Antibody substitutions against a HipA domain protein

The target is a HipA N-terminal subdomain 1 domain-containing protein from Gammaproteobacteria: MSEVLAVANVFMSGQLAGQLTRCKTTYTFQYDKDYISNKGIPLSYSLPLQHQTFSNDALFPYFTGLLSEGWLLDLQSKTQHIDKNDAFTLLVKNGHDLAGAITIELSNLPEKIR

The starting antibody Fv, numbered sequentially along its heavy (H:) and light (L:) chains: VH: QVQLQESGPGLVKPSETLSLTCTVSGFSVEDNSLHWVRQAPGKGLEWLGVISLMELTSYNTPFTSRLTISVDTSKNQFSLKLSSVTAADTAVYYCARGDDNSLDHWGQGTLVTVSS VL: EIVLTQSPDFQSVTPKEKVTITCRASQSVNSRFHWYQQKPDQSPKLLIKHASTLESGIPSRFSGSGSGTDFTLTINSLEAEDAATYYCQQSTRLPYTFGQGTKLEIK

Predicted complex (target, then binder):
């Protein structure tokens, strides 16, 4: 398994929807069990409700689409000292200022690097 | 064997900066989220903040302007700085390891008194 | 911020009796909910994680239950060493929050 580098909680309209995990070579997303049981709204058509973990070699397009663009992305990158290609870190640092009904917060789950 | 130990001055003057260090053993500061929690005398527990992998931090709302948590991987330590302290910051300060969404190991705590 | 409200604040209990402590969250915390024990002049100790999972080394007389907003810590046969203050805690949403504590004393 790839080493876990960081984990973020993803909230849809204030409800914990799932966890986005950054690994050394991959990203994973897993819906929260209670979110599925309560018939939560899927984040996107590419991320349908399921118990199985999603995995991808790059950050899922849904999440990259939440990022700021243009001058605002440049400003965030410069003022926060984050590479503007580091989408995961930008999402976490700006997780309360994302488009739509989504917020993203640092999880205390990134405890180990494998 | 996982252990955490707080260290720092027990007395801090008002308006100055409270500075504490947590020295850990039995695990690397790079492997876990690292938390600070405090407890005013006779009161309950108050979560102050966390530093996680990739040195991402999050602070409790009242402390966002005054609190800094940092890590020193070469010494296997992490630290807390709380600026502009008042008597209300008098408390026992604990460092704790985050694991599996919980705080599974705690230091013994250190009392910091803010007084003239 | 998610407020956790414990009940009771204080309870004086006879050894061998069953003790129940409750914690109510102001909004759903799923199973990301934990219980800690703090004996006098000691640091907190994790008892139960994820609502109902007993931490290694904790006596089986301790148990936890609940989900969503209503959680319960139970001590099935109280022992003298269980005199302590008990805190609930949620880790679903930052900032992490604790309940105000429940102090148990032995009669």
């Amino acid at each position: 398994m790839s080493e876990v580098l960081a984990v973020a909680n993803v909230f849809m309209s204030g409800q914990l929807a799932g966890q986005l995990t950054r690994c050394k070579t991959t990203y994973t997303f897993q819906y929260d069990k209670d979110y599925i049981s309560n018939k939560g709204i899927p984040l996107s058509y590419s991320l349908p409700l399921q118990h199985q973990t999603f995995s991808n070699d790059a950050l899922f397009p849904y999440f990259t689409g939440l990022l700021s663009e243009g001058w605002l992305l440049d400003l965030q990158s410069k003022t926060q000292h984050i590479d503007k290609n580091d989408a995961f870190t930008l999402l976490v640092k700006n997780g309360h200022d994302l488009a739509g009904a989504i917020t993203i917060e640092l999880s205390n789950l990134p405890e180990k690097i494998r | 064997q996982v252990q955490l130990q707080e260290s720092g001055p027990g007395l801090v003057k008002p308006s100055e900066t409270l500075s504490l260090t947590c020295t850990v053993s039995g695990f690397s500061v790079e492997d876990n989220s690292l938390h600070w929690v405090r407890q005013a005398p006779g009161k309950g527990l108050e979560w102050l903040g966390v530093i996680s992998l990739m040195e991402l931090t999050s602070y409790n709302t009242p402390f966002t302007s005054r609190l800094t948590i940092s890590v020193d991987t070469s010494k296997n330590q992490f630290s807390l700085k709380l600026s502009s302290v008042t008597a209300a910051d008098t408390a026992v300060y604990y460092c704790a390891r985050g694991d599996d969404n919980s705080l599974d190991h705690w230091g013994q705590g250190t009392l910091v008194t803010v007084s003239s | 911020e998610i407020v956790l409200t414990q009940s009771p604040d204080f309870q004086s209990v006879t050894p061998k009796e069953k003790v129940t402590i409750t914690c109510r969250a102001s909004q759903s915390v799923n199973s990301r909910f934990h219980w800690y024990q703090q004996k006098p002049d000691q640091s907190p100790k994790l008892l139960i994680k994820h609502a109902s999972t007993l931490e290694s080394g904790i006596p089986s007389r301790f148990s936890g239950s609940g989900s969503g907003t209503d959680f319960t810590l139970t001590i099935n046969s109280l022992e003298a060493e269980d005199a302590a203050t008990y805190y609930c805690q949620q880790s679903t949403r930052l900032p992490y929050t604790f309940g105000q504590g429940t102090k148990l004393e032995i009669k």

Nothing is measured in a lab here; every structure and every effect is a computed prediction.

The starting design, the first parent, has no reliable pose, so its contacts are unknown. Is L:Arg93 to Ile, in CDR-L3, predicted to strengthen, weaken or preserve binding?

Result: Weakens, by this estimate. The mutant also lacks a reliable pose, so no contact explains the loss.

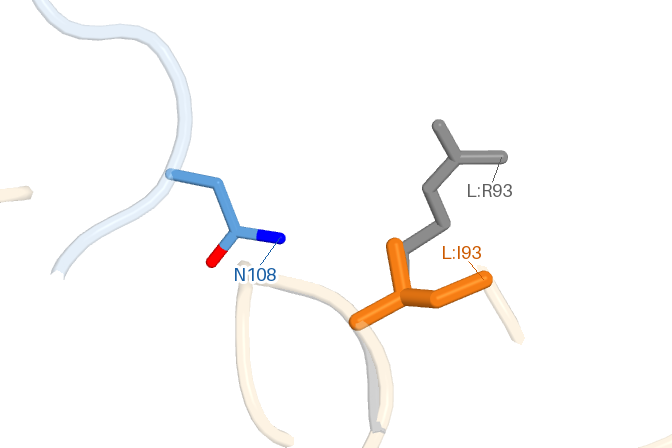
L:Arg93 to Ile near target Asn108, with the parent laid onto the mutant's pose, the old side chain gray, the new one orange and target residues blue. Each close-up shows one of several predicted models, with close polar atoms joined by dashes; the discussion ignores those that don't recur across predictions.

What consequence does L:Tyr96 to Leu, also in CDR-L3, have for predicted binding?

Result: Essentially none. With the aromatic ring gone, the antibody's placement remains uncertain, and the parent stays.

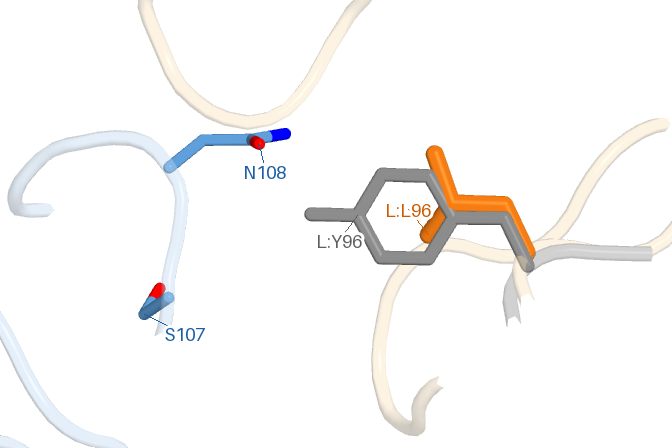
L:Tyr96 to Leu, with target Ser107 and Asn108.

How does H:Gly98 to Arg, in CDR-H3, rate in the prediction: helps, hurts or neutral?

Result: Hurts. A long, charged side chain may crowd the loop, though there is no trustworthy pose to confirm it.

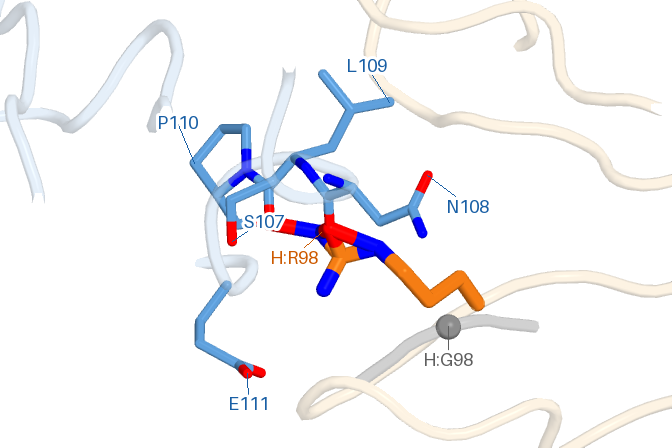
H:Gly98 to Arg, with target Ser107 through Glu111.

Is H:Leu53 to Trp, in CDR-H2, expected to strengthen, weaken or preserve binding?

Result: Roughly preserves it, by this estimate. The larger side chain does not settle the pose, and Leu stays.

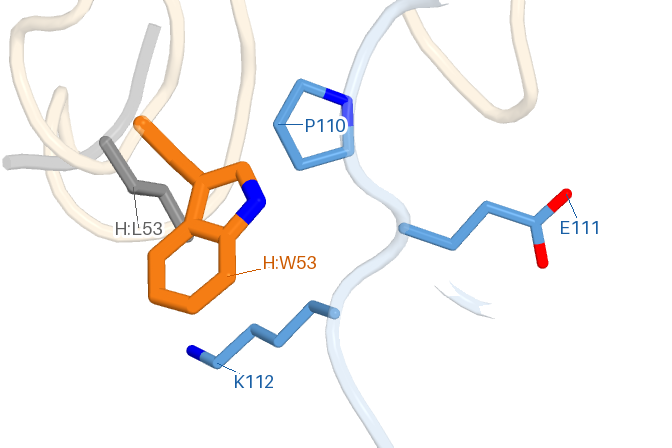
H:Leu53 to Trp near target Pro110, Glu111 and Lys112, with the parent laid onto the mutant's pose.

What does H:Gly98 to Lys do to modelled binding?

Result: Modelled binding becomes weaker. The contacts are still unknown; as with Arg, either size or charge could be responsible.

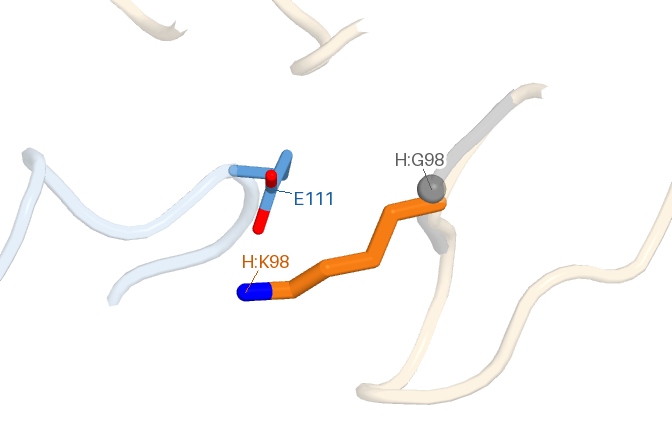
H:Gly98 to Lys near target Glu111, with the parent laid onto the mutant's pose.

Is H:Gly98 to Trp predicted to help, hurt or be neutral?

Result: Hurts, again without a dependable pose. Trp is uncharged, so bulk or the loss of glycine's backbone freedom is a likelier common cause than charge.

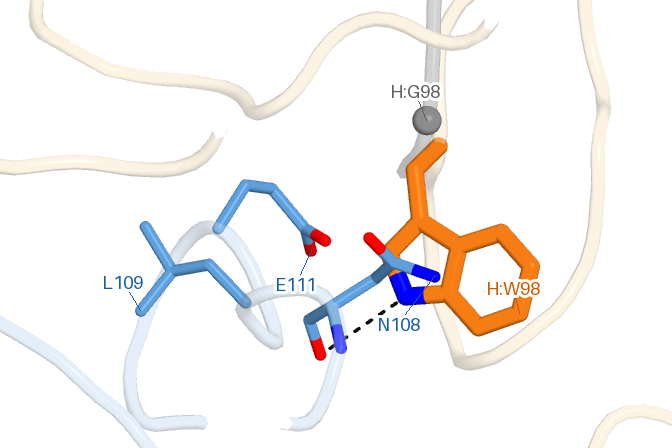
H:Gly98 to Trp, with target Asn108, Leu109 and Glu111.

Does H:Asn101 to Thr, further along CDR-H3, strengthen, weaken or preserve computed binding?

Result: Weakens, by this estimate. A branched side chain replaces an amide, but the placement is too uncertain to show why that matters.

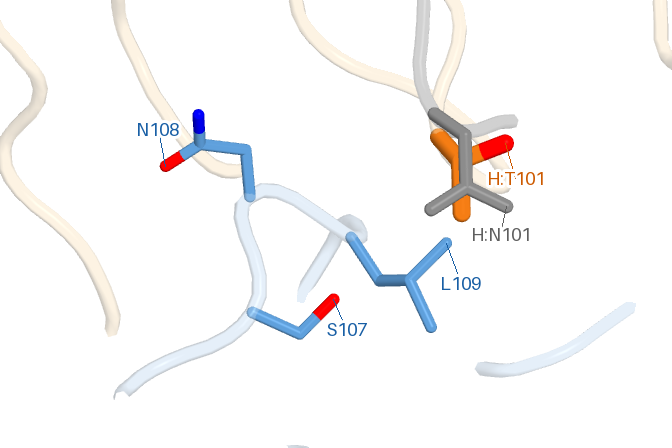
H:Asn101 to Thr, with target Ser107, Asn108 and Leu109.

What consequence does H:Ser33 to Pro, in CDR-H1, have for predicted binding?

Result: Predicted binding becomes stronger, and this mutant becomes the parent. The antibody now has a well-defined pose, with H:Pro33 against target Asn108 and Leu109. Proline's ring probably steadies the loop while offering a nonpolar surface to the target leucine.

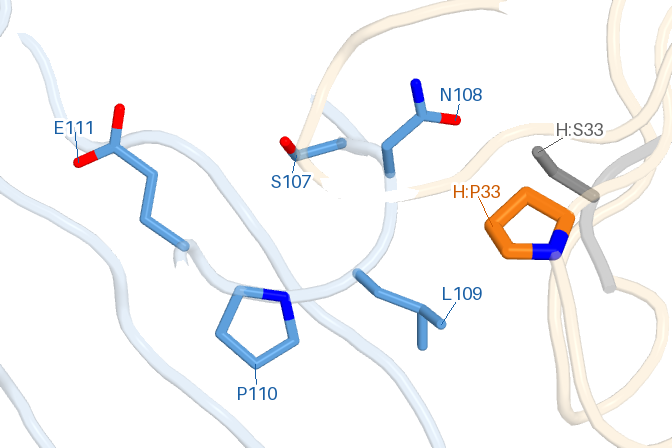
H:Ser33 to Pro, with target Ser107 through Glu111.

L:Leu94, in CDR-L3, rests against target Glu105 and Leu106, and its backbone hydrogen-bonds to that glutamate. How does L:Leu94 to Val rate in the prediction: helps, hurts or neutral?

Result: Hurts badly. The antibody can no longer be placed reliably. Val is shorter and branches closer to the backbone, so it may fail to reach the surface that Leu covers.

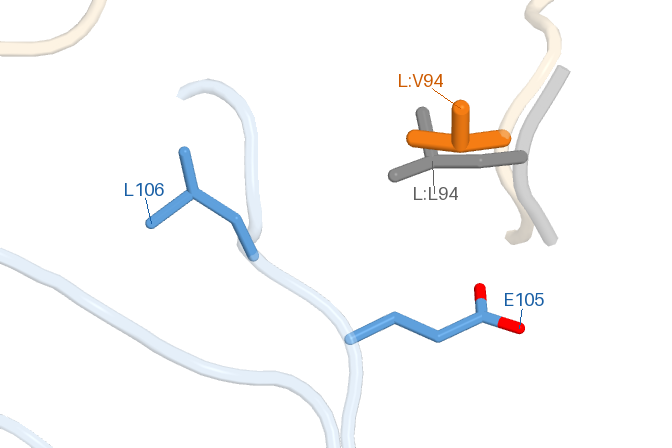
L:Leu94 to Val, with target Glu105 and Leu106.

In the same loop, L:Thr92 contacts target Phe11 and Leu16. Is L:Thr92 to Ile expected to strengthen, weaken or preserve binding?

Result: Strengthens greatly, by this estimate, and the substitution is carried forward. L:Ile92 lies against target Leu16. Elsewhere, H:Leu53 leaves target Val4, L:Arg32 leaves target Gln19, and L:Arg93 loses a hydrogen bond to target Thr103. These contacts alone do not explain the gain, but a wholly nonpolar side chain plausibly suits this hydrophobic patch better than one bearing a hydroxyl.

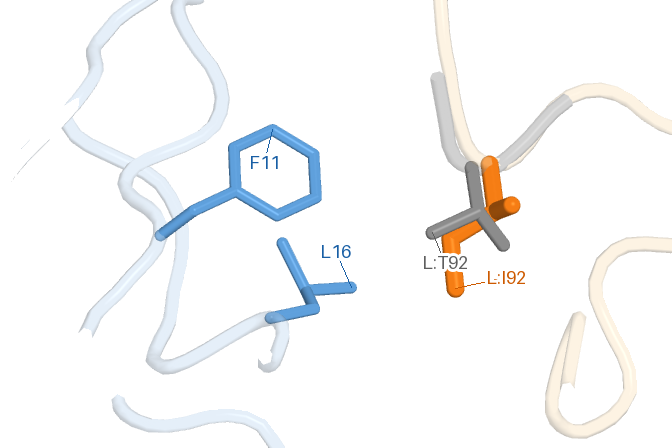
L:Thr92 to Ile, with target Phe11 and Leu16.

H:Leu53 sits against target Leu5 in the current parent. What does H:Leu53 to Pro do to modelled binding?

Result: Modelled binding becomes stronger, making this the new parent. Pro keeps the contact with target Leu5, while H:Ser52 gains target Ala6, and H:Met54 and H:Leu56 both reach target Phe88. H:Ser52 lets go of target Leu106, and H:Asp100 of target Lys112. The benefit probably comes from loop shape, which would fit the neutral effect of the bulkier Trp, albeit in a different parent.

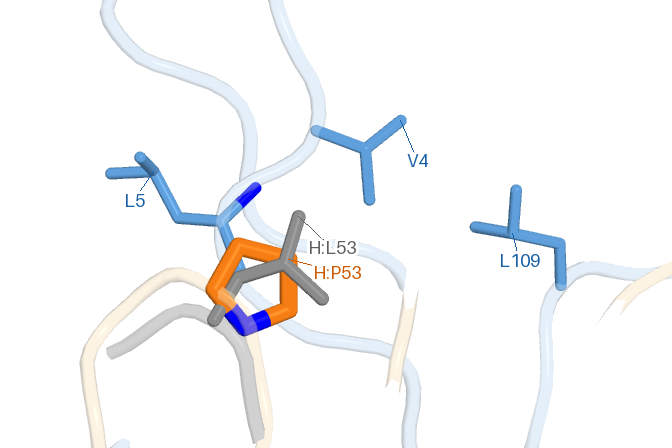
H:Leu53 to Pro, with target Val4, Leu5 and Leu109.

L:Arg93 leans on target Phe11. Is L:Arg93 to Asp predicted to help, hurt or be neutral?

Result: Hurts severely, and the pose becomes uncertain. Asp may be too short to cover the aromatic ring, and nearby target Glu105 may repel it. Since uncharged Ile also does worse than Arg, length or positive charge seems to matter here.

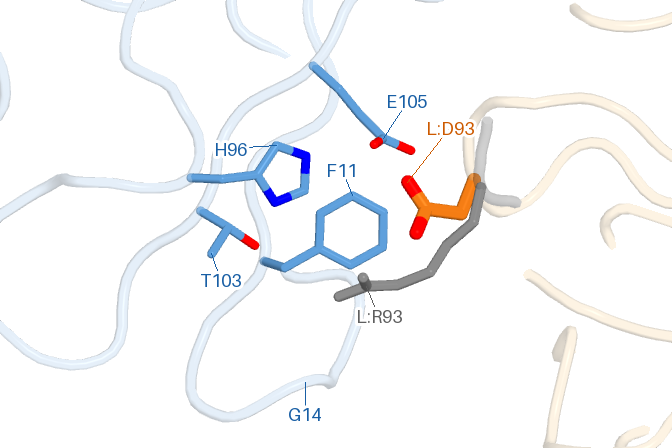
L:Arg93 to Asp, laid onto the parent's pose, with target Phe11, Gly14, His96, Thr103 and Glu105.

The backbone of H:Ser102, in CDR-H3, hydrogen-bonds to target Asn108. Does H:Ser102 to Gly strengthen, weaken or preserve computed binding?

Result: Weakens greatly, by this estimate. Gly makes no lasting contact with the target. H:His35 loses its hydrogen bond to target Asn108 and H:Pro33 leaves target Leu109, although H:Asp99 now touches target Asn108 and H:Asp100 bonds to target Ser107. Gly has the backbone atoms needed for the original bond, so the likely cause is a looser loop that no longer holds them in place.

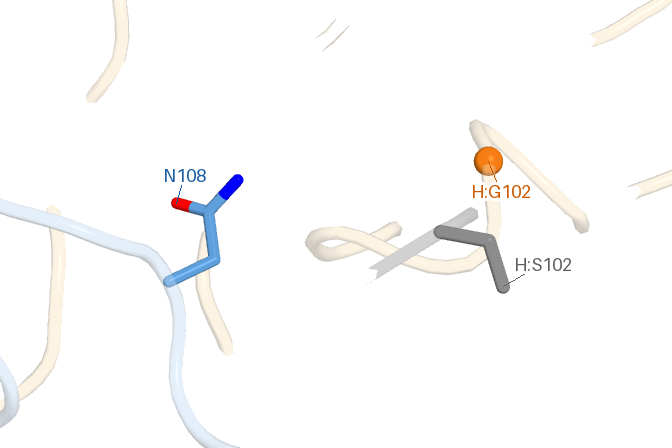
H:Ser102 to Gly, with target Asn108.

H:Gly98 only grazes target Asn108 and Leu109. What consequence does H:Gly98 to Ala have for predicted binding?

Result: Predicted binding becomes weaker. Ala presses on target Asn108, and its neighbors change partners. H:Asp100 gains a salt bridge to target Arg114 but loses its backbone bond to target Leu109, while H:Asn101 trades a hydrogen bond to target Gln19 for one to Asn108. With Arg, Lys and Trp also unfavorable, this position appears to need glycine's small size or backbone freedom.

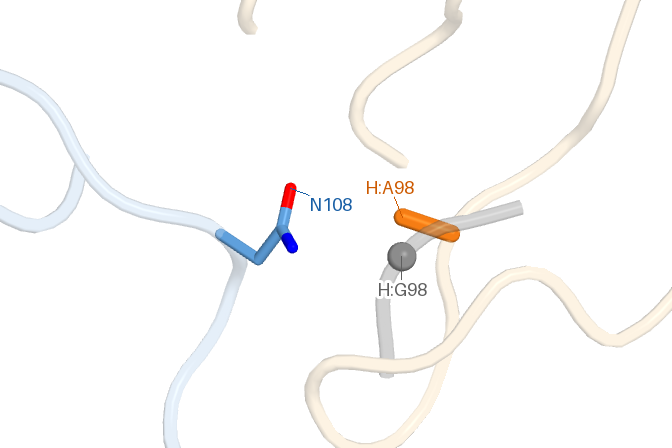
H:Gly98 to Ala, with target Asn108.

L:Ser31, in CDR-L1, brushes target Asp34. How does L:Ser31 to Glu rate in the prediction: helps, hurts or neutral?

Result: About neutral, so the parent stays. Glu only skims target Lys33 and Asp34, whose opposite charges may offset each other. Elsewhere, H:Asp100 gains target Glu111, while H:Asn101 loses its bond to target Gln19 and L:Arg32 leaves target Leu16.

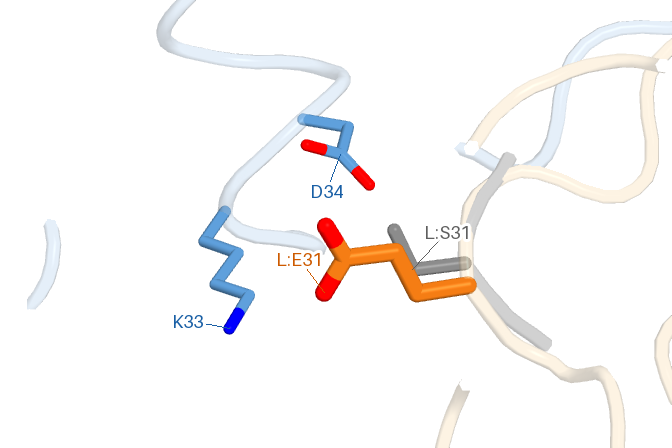
L:Ser31 to Glu, with target Lys33 and Asp34.

H:Val50, in CDR-H2, makes glancing contact with target Leu106. Is H:Val50 to Met expected to strengthen, weaken or preserve binding?

Result: Strengthens, by this estimate, and Met is kept. It settles against target Leu106 and Ser107. H:Ser58 also reaches target Leu106, the H:Asp99 backbone bonds to target Asn108, and H:Asp100 meets target Lys112. The longer, flexible side chain probably fills space that Val leaves open. This apparently outweighs the loss of hydrogen bonds from H:His35, H:Asp100 and H:Asn101 to target Asn108, Leu109 and Gln19, respectively.

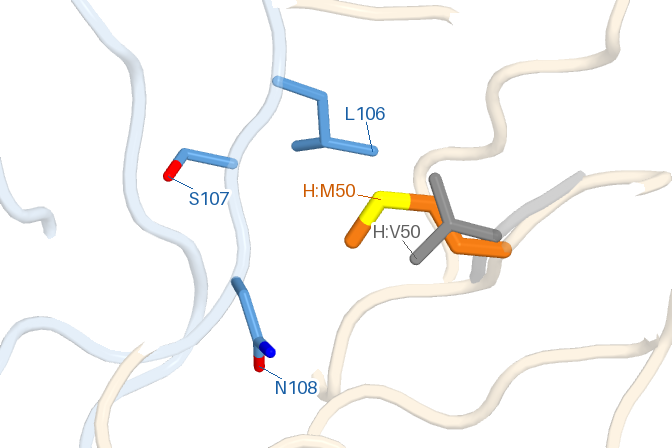
H:Val50 to Met, with target Leu106, Ser107 and Asn108.

The best design combines H:Ser33 to Pro, L:Thr92 to Ile, H:Leu53 to Pro and H:Val50 to Met. It has a confidently modelled interface and is predicted to bind far better than the start.

Its sequence: VH: QVQLQESGPGLVKPSETLSLTCTVSGFSVEDNPLHWVRQAPGKGLEWLGMISPMELTSYNTPFTSRLTISVDTSKNQFSLKLSSVTAADTAVYYCARGDDNSLDHWGQGTLVTVSS VL: EIVLTQSPDFQSVTPKEKVTITCRASQSVNSRFHWYQQKPDQSPKLLIKHASTLESGIPSRFSGSGSGTDFTLTINSLEAEDAATYYCQQSIRLPYTFGQGTKLEIK

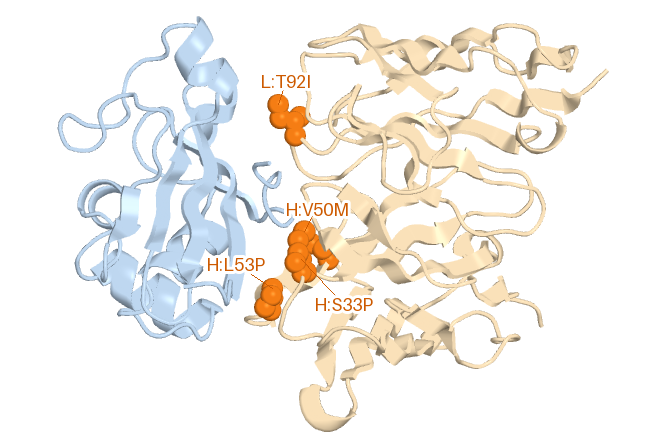
The whole final complex, with the target pale blue, the antibody pale orange and side chains that differ from the start as orange spheres.

What does this target want from a binder? The predictions favor a close fit along target Glu105 to Leu109. Nonpolar side chains supply much of the packing: Pro at H:33, the long Met at H:50 and Leu at L:94. The backbones of H:Asp99, H:Asn101 and H:Ser102 add hydrogen bonds to target Asn108 and Leu109. Just beyond, the acidic H:Asp99 and H:Asp100 form salt bridges with target Lys112 and Arg114, though no mutant tests them.

The predictions also favor covering two hydrophobic patches. At target Phe11 and Leu16, they prefer nonpolar Ile at L:92 beside the long, positive Arg at L:93. At target Leu5, Ala6 and Phe88, they prefer Pro at H:53, which seems to position H:Met54 and H:Leu56 for packing.

The substitutions to avoid, by these estimates, are above all Val at L:94, Asp at L:93 and Gly at H:102, followed by Ile at L:93, Thr at H:101 and every tested replacement of H:Gly98, even one as small as Ala.